Interviewer: We have a nanobody and its target, a CBS domain-containing protein from Rhodanobacteraceae, possibly just one domain of it.

Target: MQVHKLCTHQVVSVSPAASVTEAARLMRQRHVGMLVVVEQPNGERIPVGVLTDRDIVIQVVAPEVPCAQLRVDEVMTRDPATCSHDELLLDAVARMRTHGVRRLPVLNAKGGLCGLLSLDDIYGALGVYLQEMSRALVRGQVREMEARP

Starting nanobody: QVQLVETGGGLVQTGGSLRLSCKASGRTFSIDAMGWFRQAPGKERDFVAKISWSSGSTTYADSVKGRFTISRDNASNMVYLLMNNLKPEDTAVYYCAAGTLDAGGGRLPQWYDYWGQGTQVTVSS

How does the design sit?

Designer: It meets the target through its CDR3 loop. Numbering sequentially along each chain, the binder's L101 rests against the target's helical I58 and Q59, and A103 against Q59. Binder G104 hydrogen-bonds to Q59 through its backbone, while G105 makes a backbone-to-backbone hydrogen bond with target E74. Binder R107 forms a salt bridge with E74, though it also lies near the target's positive R71. Binder L108 and Q110 lean on V65 in a target loop, and W111 lies against target L70 and hydrogen-bonds to the Q59 backbone.

All the structures and binding outcomes here come from a prediction model, not from measurement. Each step is compared with the parent sequence, the best design up to that point.

Interviewer: What happens with G104S in the binder?

Designer: It is predicted to be very harmful. The glycine's backbone bonds to target Q59, but with serine the model cannot place the binder reliably. A hydroxyl-bearing side chain may be awkward this close to the target, though that is an inference.

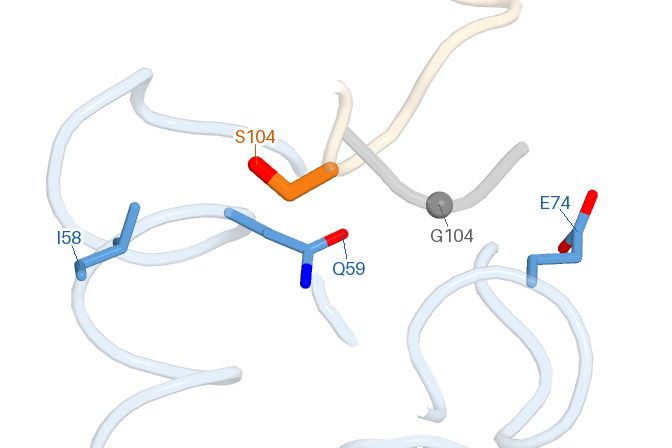
G104S laid onto the parent's pose near target I58, Q59 and E74, with the old side chain gray, the new one orange and target residues blue. Here and below, any dashes link polar atoms that lie close in one sampled model; the text goes by what most predictions agree on, which may be fewer bonds.

Interviewer: And G104L?

Designer: The binder is far less likely to bind, by the model. No dependable pose remains in which to look for the bond to target Q59. Leucine is nonpolar but bulky, so limited room could account for both results.

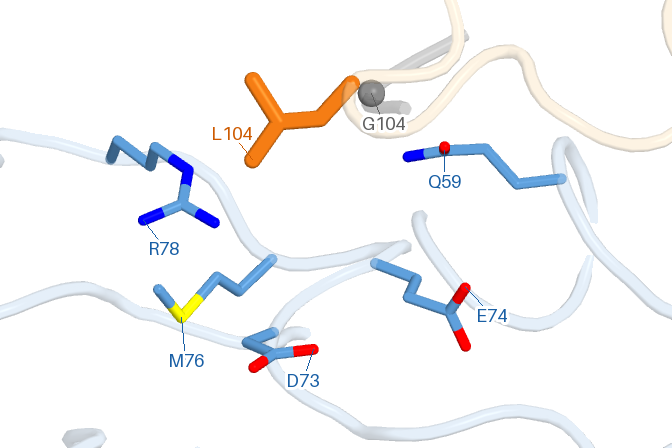
G104L with target Q59, D73, E74, M76 and R78.

Interviewer: What about R107N?

Designer: Predicted binding falls sharply. Arginine reaches target E74 with a positive charge, whereas asparagine is short and neutral, and the pose becomes uncertain. The salt bridge seems to be worth more than any relief from repulsion by target R71.

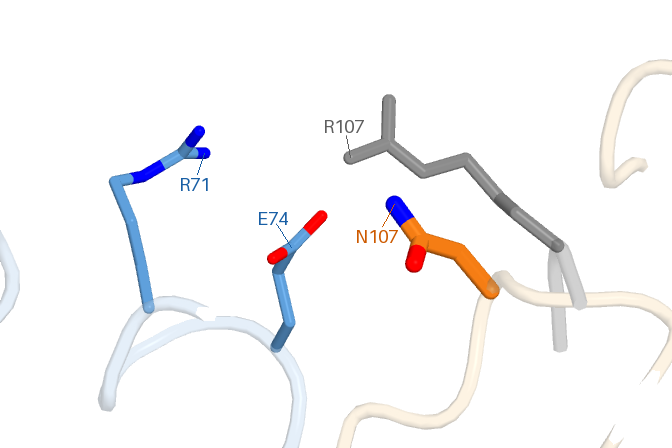
R107N with target R71 and E74.

Interviewer: How does Q110I fare?

Designer: That substitution is predicted to be strongly harmful. Glutamine lies against target V65, which might seem a natural partner for isoleucine, yet the model finds no convincing arrangement. The original contact doesn't explain why.

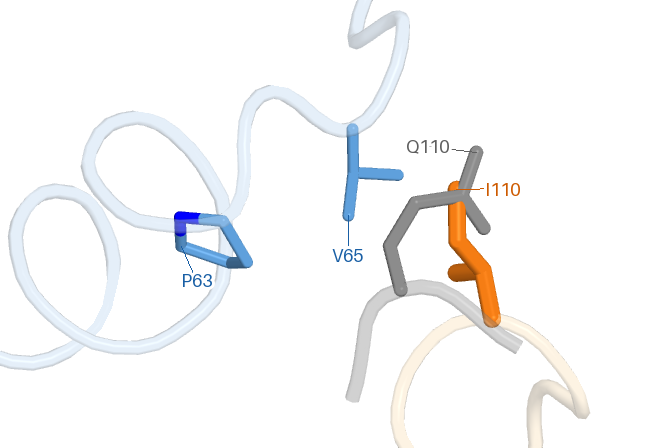
Q110I with target P63 and V65.

Interviewer: Suppose G105 becomes aspartate, G105D?

Designer: By the model, binding becomes much less likely. The glycine pairs its backbone with that of target E74, and the variant has no settled pose. Aspartate would bring bulk and a negative charge next to a glutamate, and either could disturb so close an approach.

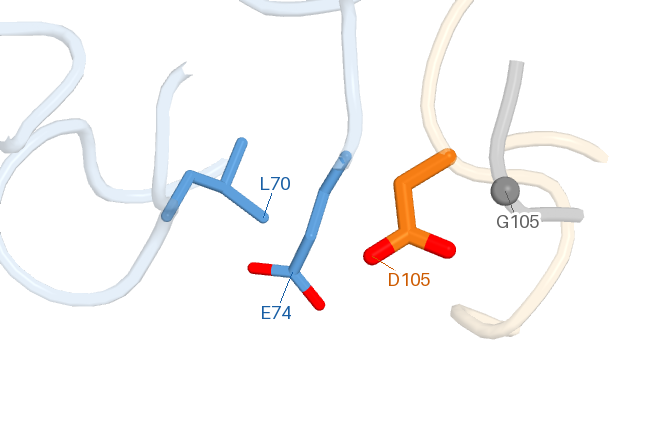
G105D laid onto the parent's pose, with target L70 and E74.

Interviewer: What does L101G do?

Designer: It is predicted to do a great deal of harm. Leucine covers target I58 and Q59, and without it the binder's placement is unclear. Glycine removes that nonpolar surface and loosens the loop, both plausible costs.

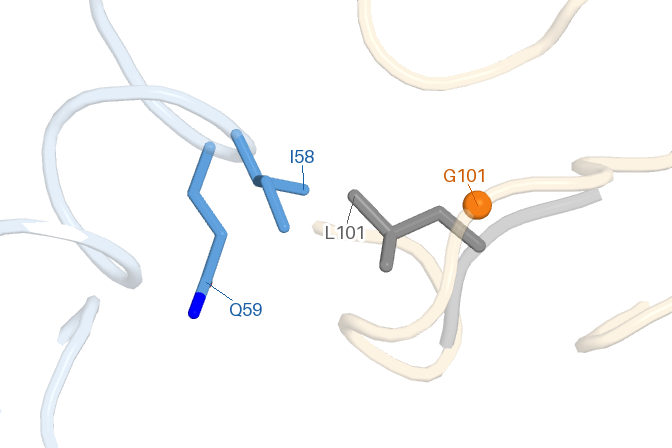
L101G laid onto the parent's pose, with target I58 and Q59.

Interviewer: And the A103D substitution?

Designer: This variant is much less likely to bind, by the model. Alanine sets a methyl group against target Q59, while aspartate yields no trustworthy pose. A charged group is probably costly to shield from water there.

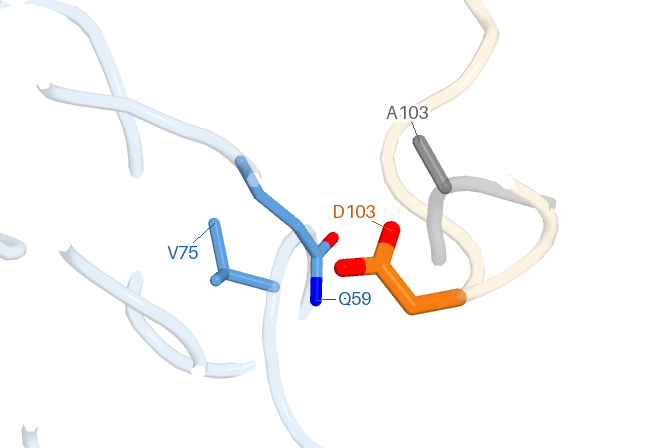
A103D laid onto the parent's pose, with target Q59 and V75.

Interviewer: Back at position 107, what about R107F?

Designer: It is predicted to be harmful, though less severely than asparagine. Phenylalanine keeps some of arginine's bulk but cannot form the salt bridge to target E74. Its pose is also uncertain, so I can't credit the ring with any contact.

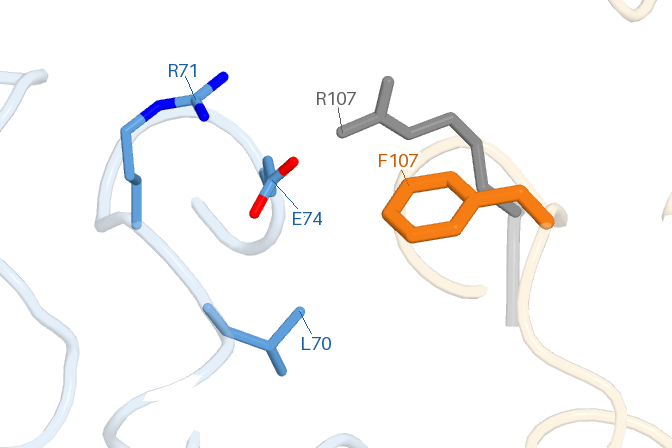
R107F with target L70, R71 and E74.

Interviewer: And reversing the charge, R107D?

Designer: The model makes binding far less likely and gives no reliable pose. A negative charge might suit target R71, but it would repel E74. All three replacements give up the long, positive side chain, which suggests that pairing with E74 matters more. The parent sequence is still the starting design.

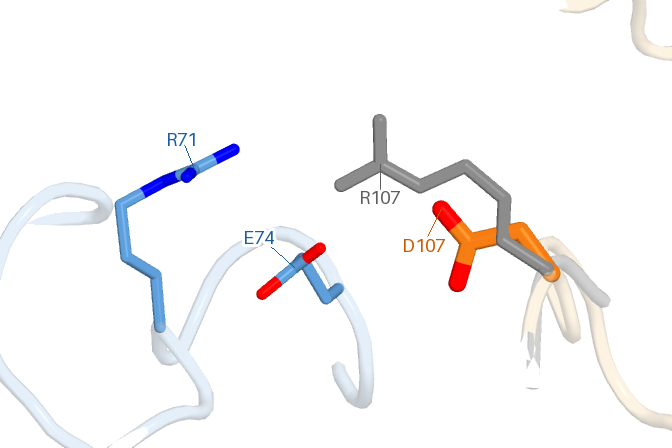
R107D laid onto the parent's pose, with target R71 and E74.

Interviewer: What comes of L108Y?

Designer: This step is predicted to be helpful. Leucine touches only target V65, while tyrosine spreads over V65, P66 and L70 and hydrogen-bonds to the P66 backbone. A broad ring with a polar tip seems well suited to a loop offering nonpolar side chains and exposed backbone. The binder's neighboring contacts shift too: Q110 moves from V65 to P63, and W111 picks up V65. Y108 joins the parent sequence.

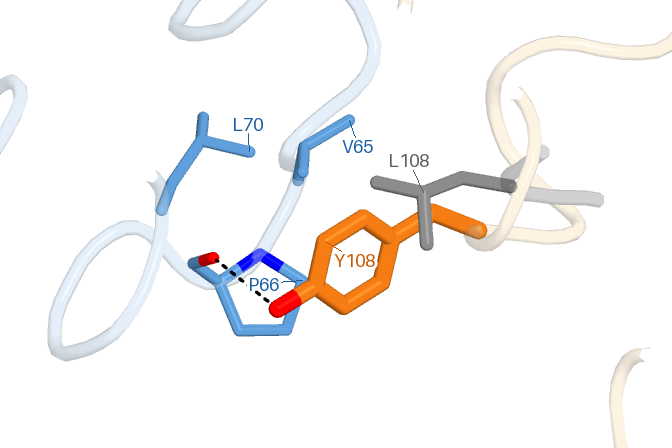
L108Y with target V65, P66 and L70.

Interviewer: On that background, what about G104A?

Designer: The binder is more likely to bind, by the model, and the substitution is kept. In this parent sequence the glycine only grazes target Q59 and E74. Alanine makes a backbone-to-backbone hydrogen bond with E74 and nestles against E74 and R78, while binder W111 gains contact with V75. A methyl group may fill a small space that takes serine or leucine poorly. Those two were tested before Y108 arrived, however, so the comparison is imperfect.

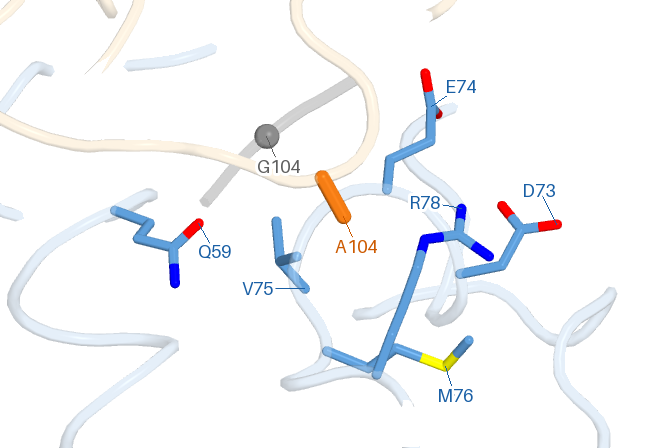
G104A with target Q59, D73, E74, V75, M76 and R78.

Interviewer: How about A103P?

Designer: Proline is predicted to be helpful and enters the parent sequence. Both residues merely brush target Q59 and E74, so the contacts don't explain the gain. Proline restricts the backbone and may hold the loop in a useful shape. It is also uncharged, unlike the aspartate tried here.

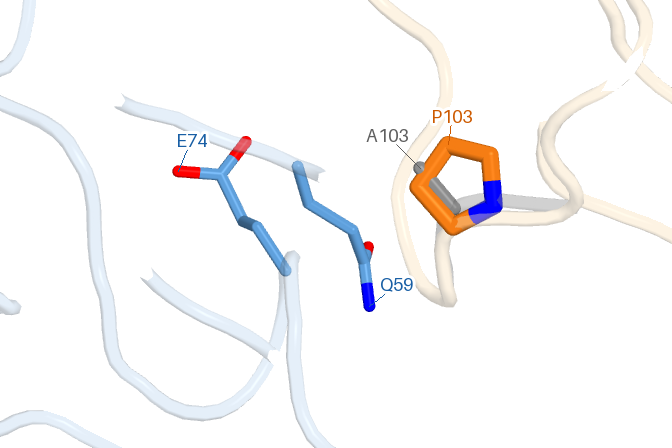
A103P with target Q59 and E74.

Interviewer: What is the effect of D102K?

Designer: It is predicted to be very harmful. Neither residue keeps a steady contact with the target, but others suffer. Binder A104 loses its backbone bond to E74 and its contact with R78, and W111 loses V75. The aspartate may support the loop's shape, or the charge reversal may shift how the loop sits.

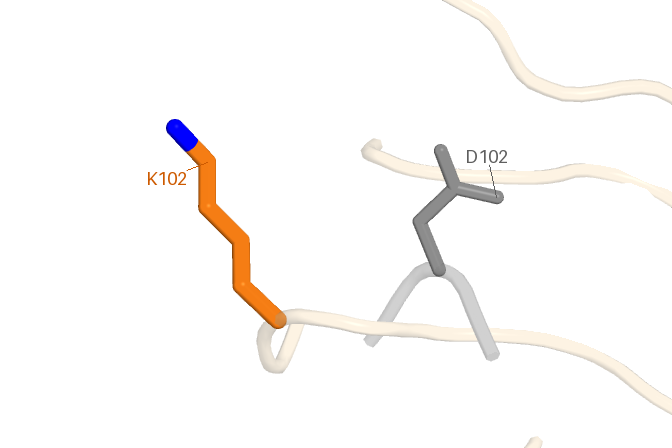
D102K with the parent binder laid onto the new pose, and no target residue close enough to draw.

Interviewer: And W111L?

Designer: With leucine, the design is far less likely to bind, by the model. Tryptophan spans target V65, L70 and V75 and hydrogen-bonds to the Q59 backbone. Leucine touches just Q59 and V65. It is still hydrophobic, but has neither the reach nor the ring NH, which probably explains the loss.

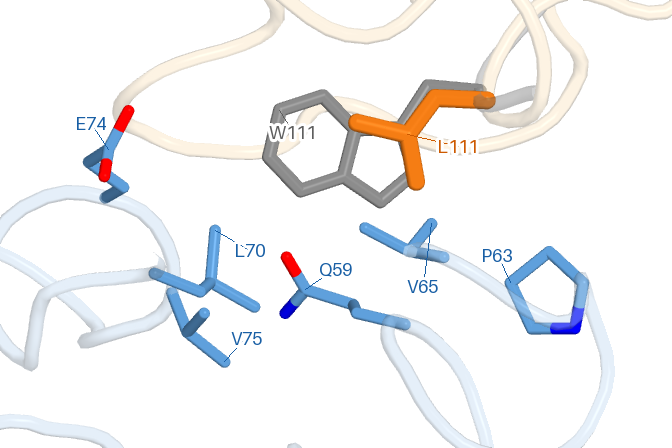
W111L with target Q59, P63, V65, L70, E74 and V75.

Interviewer: What does L101F give?

Designer: That substitution is predicted to be harmful. Leucine now rests on target I58, whereas phenylalanine lies against Q59 instead, trading a nonpolar partner for a more polar one. Together with the glycine result, this suggests that leucine's size and shape fit I58.

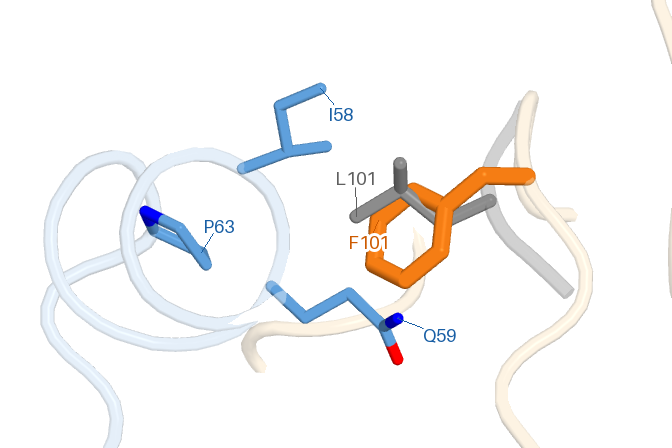
L101F with target I58, Q59 and P63.

Interviewer: And T100D?

Designer: It is predicted to be harmless, with about the same result as the parent sequence. Neither threonine nor aspartate makes lasting contact with the target, and the added charge appears to be tolerated. With no gain, T100 stays.

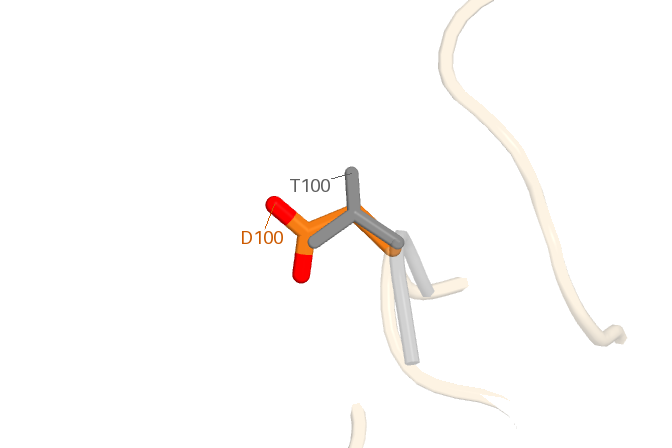
T100D, with no target residue close enough to draw.

Interviewer: Which design comes out best overall?

Designer: The one carrying L108Y, G104A and A103P. It is predicted to be far more likely to bind than the start, although the model is only moderately sure of the interface. In that structure, binder R107 also hydrogen-bonds to the backbone of target Q69. Y108 retains its nonpolar contacts, but its hydrogen bond to P66 no longer appears.

Final nanobody: QVQLVETGGGLVQTGGSLRLSCKASGRTFSIDAMGWFRQAPGKERDFVAKISWSSGSTTYADSVKGRFTISRDNASNMVYLLMNNLKPEDTAVYYCAAGTLDPAGGRYPQWYDYWGQGTQVTVSS

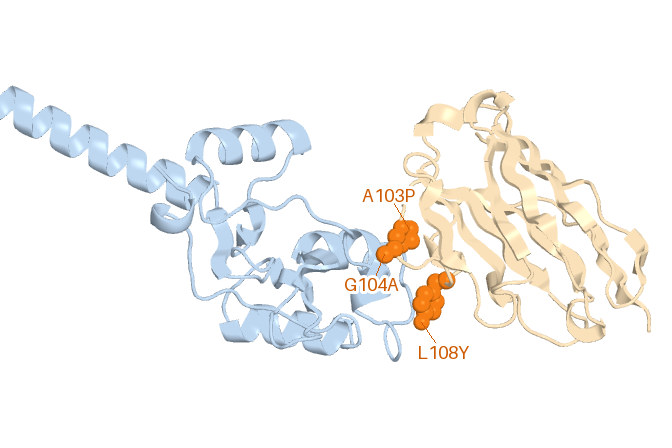
The whole final complex, with the target pale blue, the binder pale orange and side chains that differ from the start as orange spheres.

Interviewer: So what does this target want from a binder?

Designer: The predictions favor aromatic coverage of the target's nonpolar patch: Y108 over V65, P66 and L70, and W111 over V65, L70 and V75, with its hydrogen bond to the Q59 backbone. They favor a close approach to target E74, with alanine at binder position 104 and glycine at 105 pairing through the backbone, and arginine at 107 supplying the salt bridge. Leucine at 101 suits target I58, glutamine at 110 lies against P63, and proline at 103 may steady the loop.

They disfavor serine or leucine at 104, aspartate at 103 or 105, isoleucine at 110, and giving up R107. Shrinking W111 is also predicted to hurt, as is swapping L101 for glycine or phenylalanine. Even positions without target contacts need care: the model tolerates aspartate at 100 but strongly disfavors lysine at 102.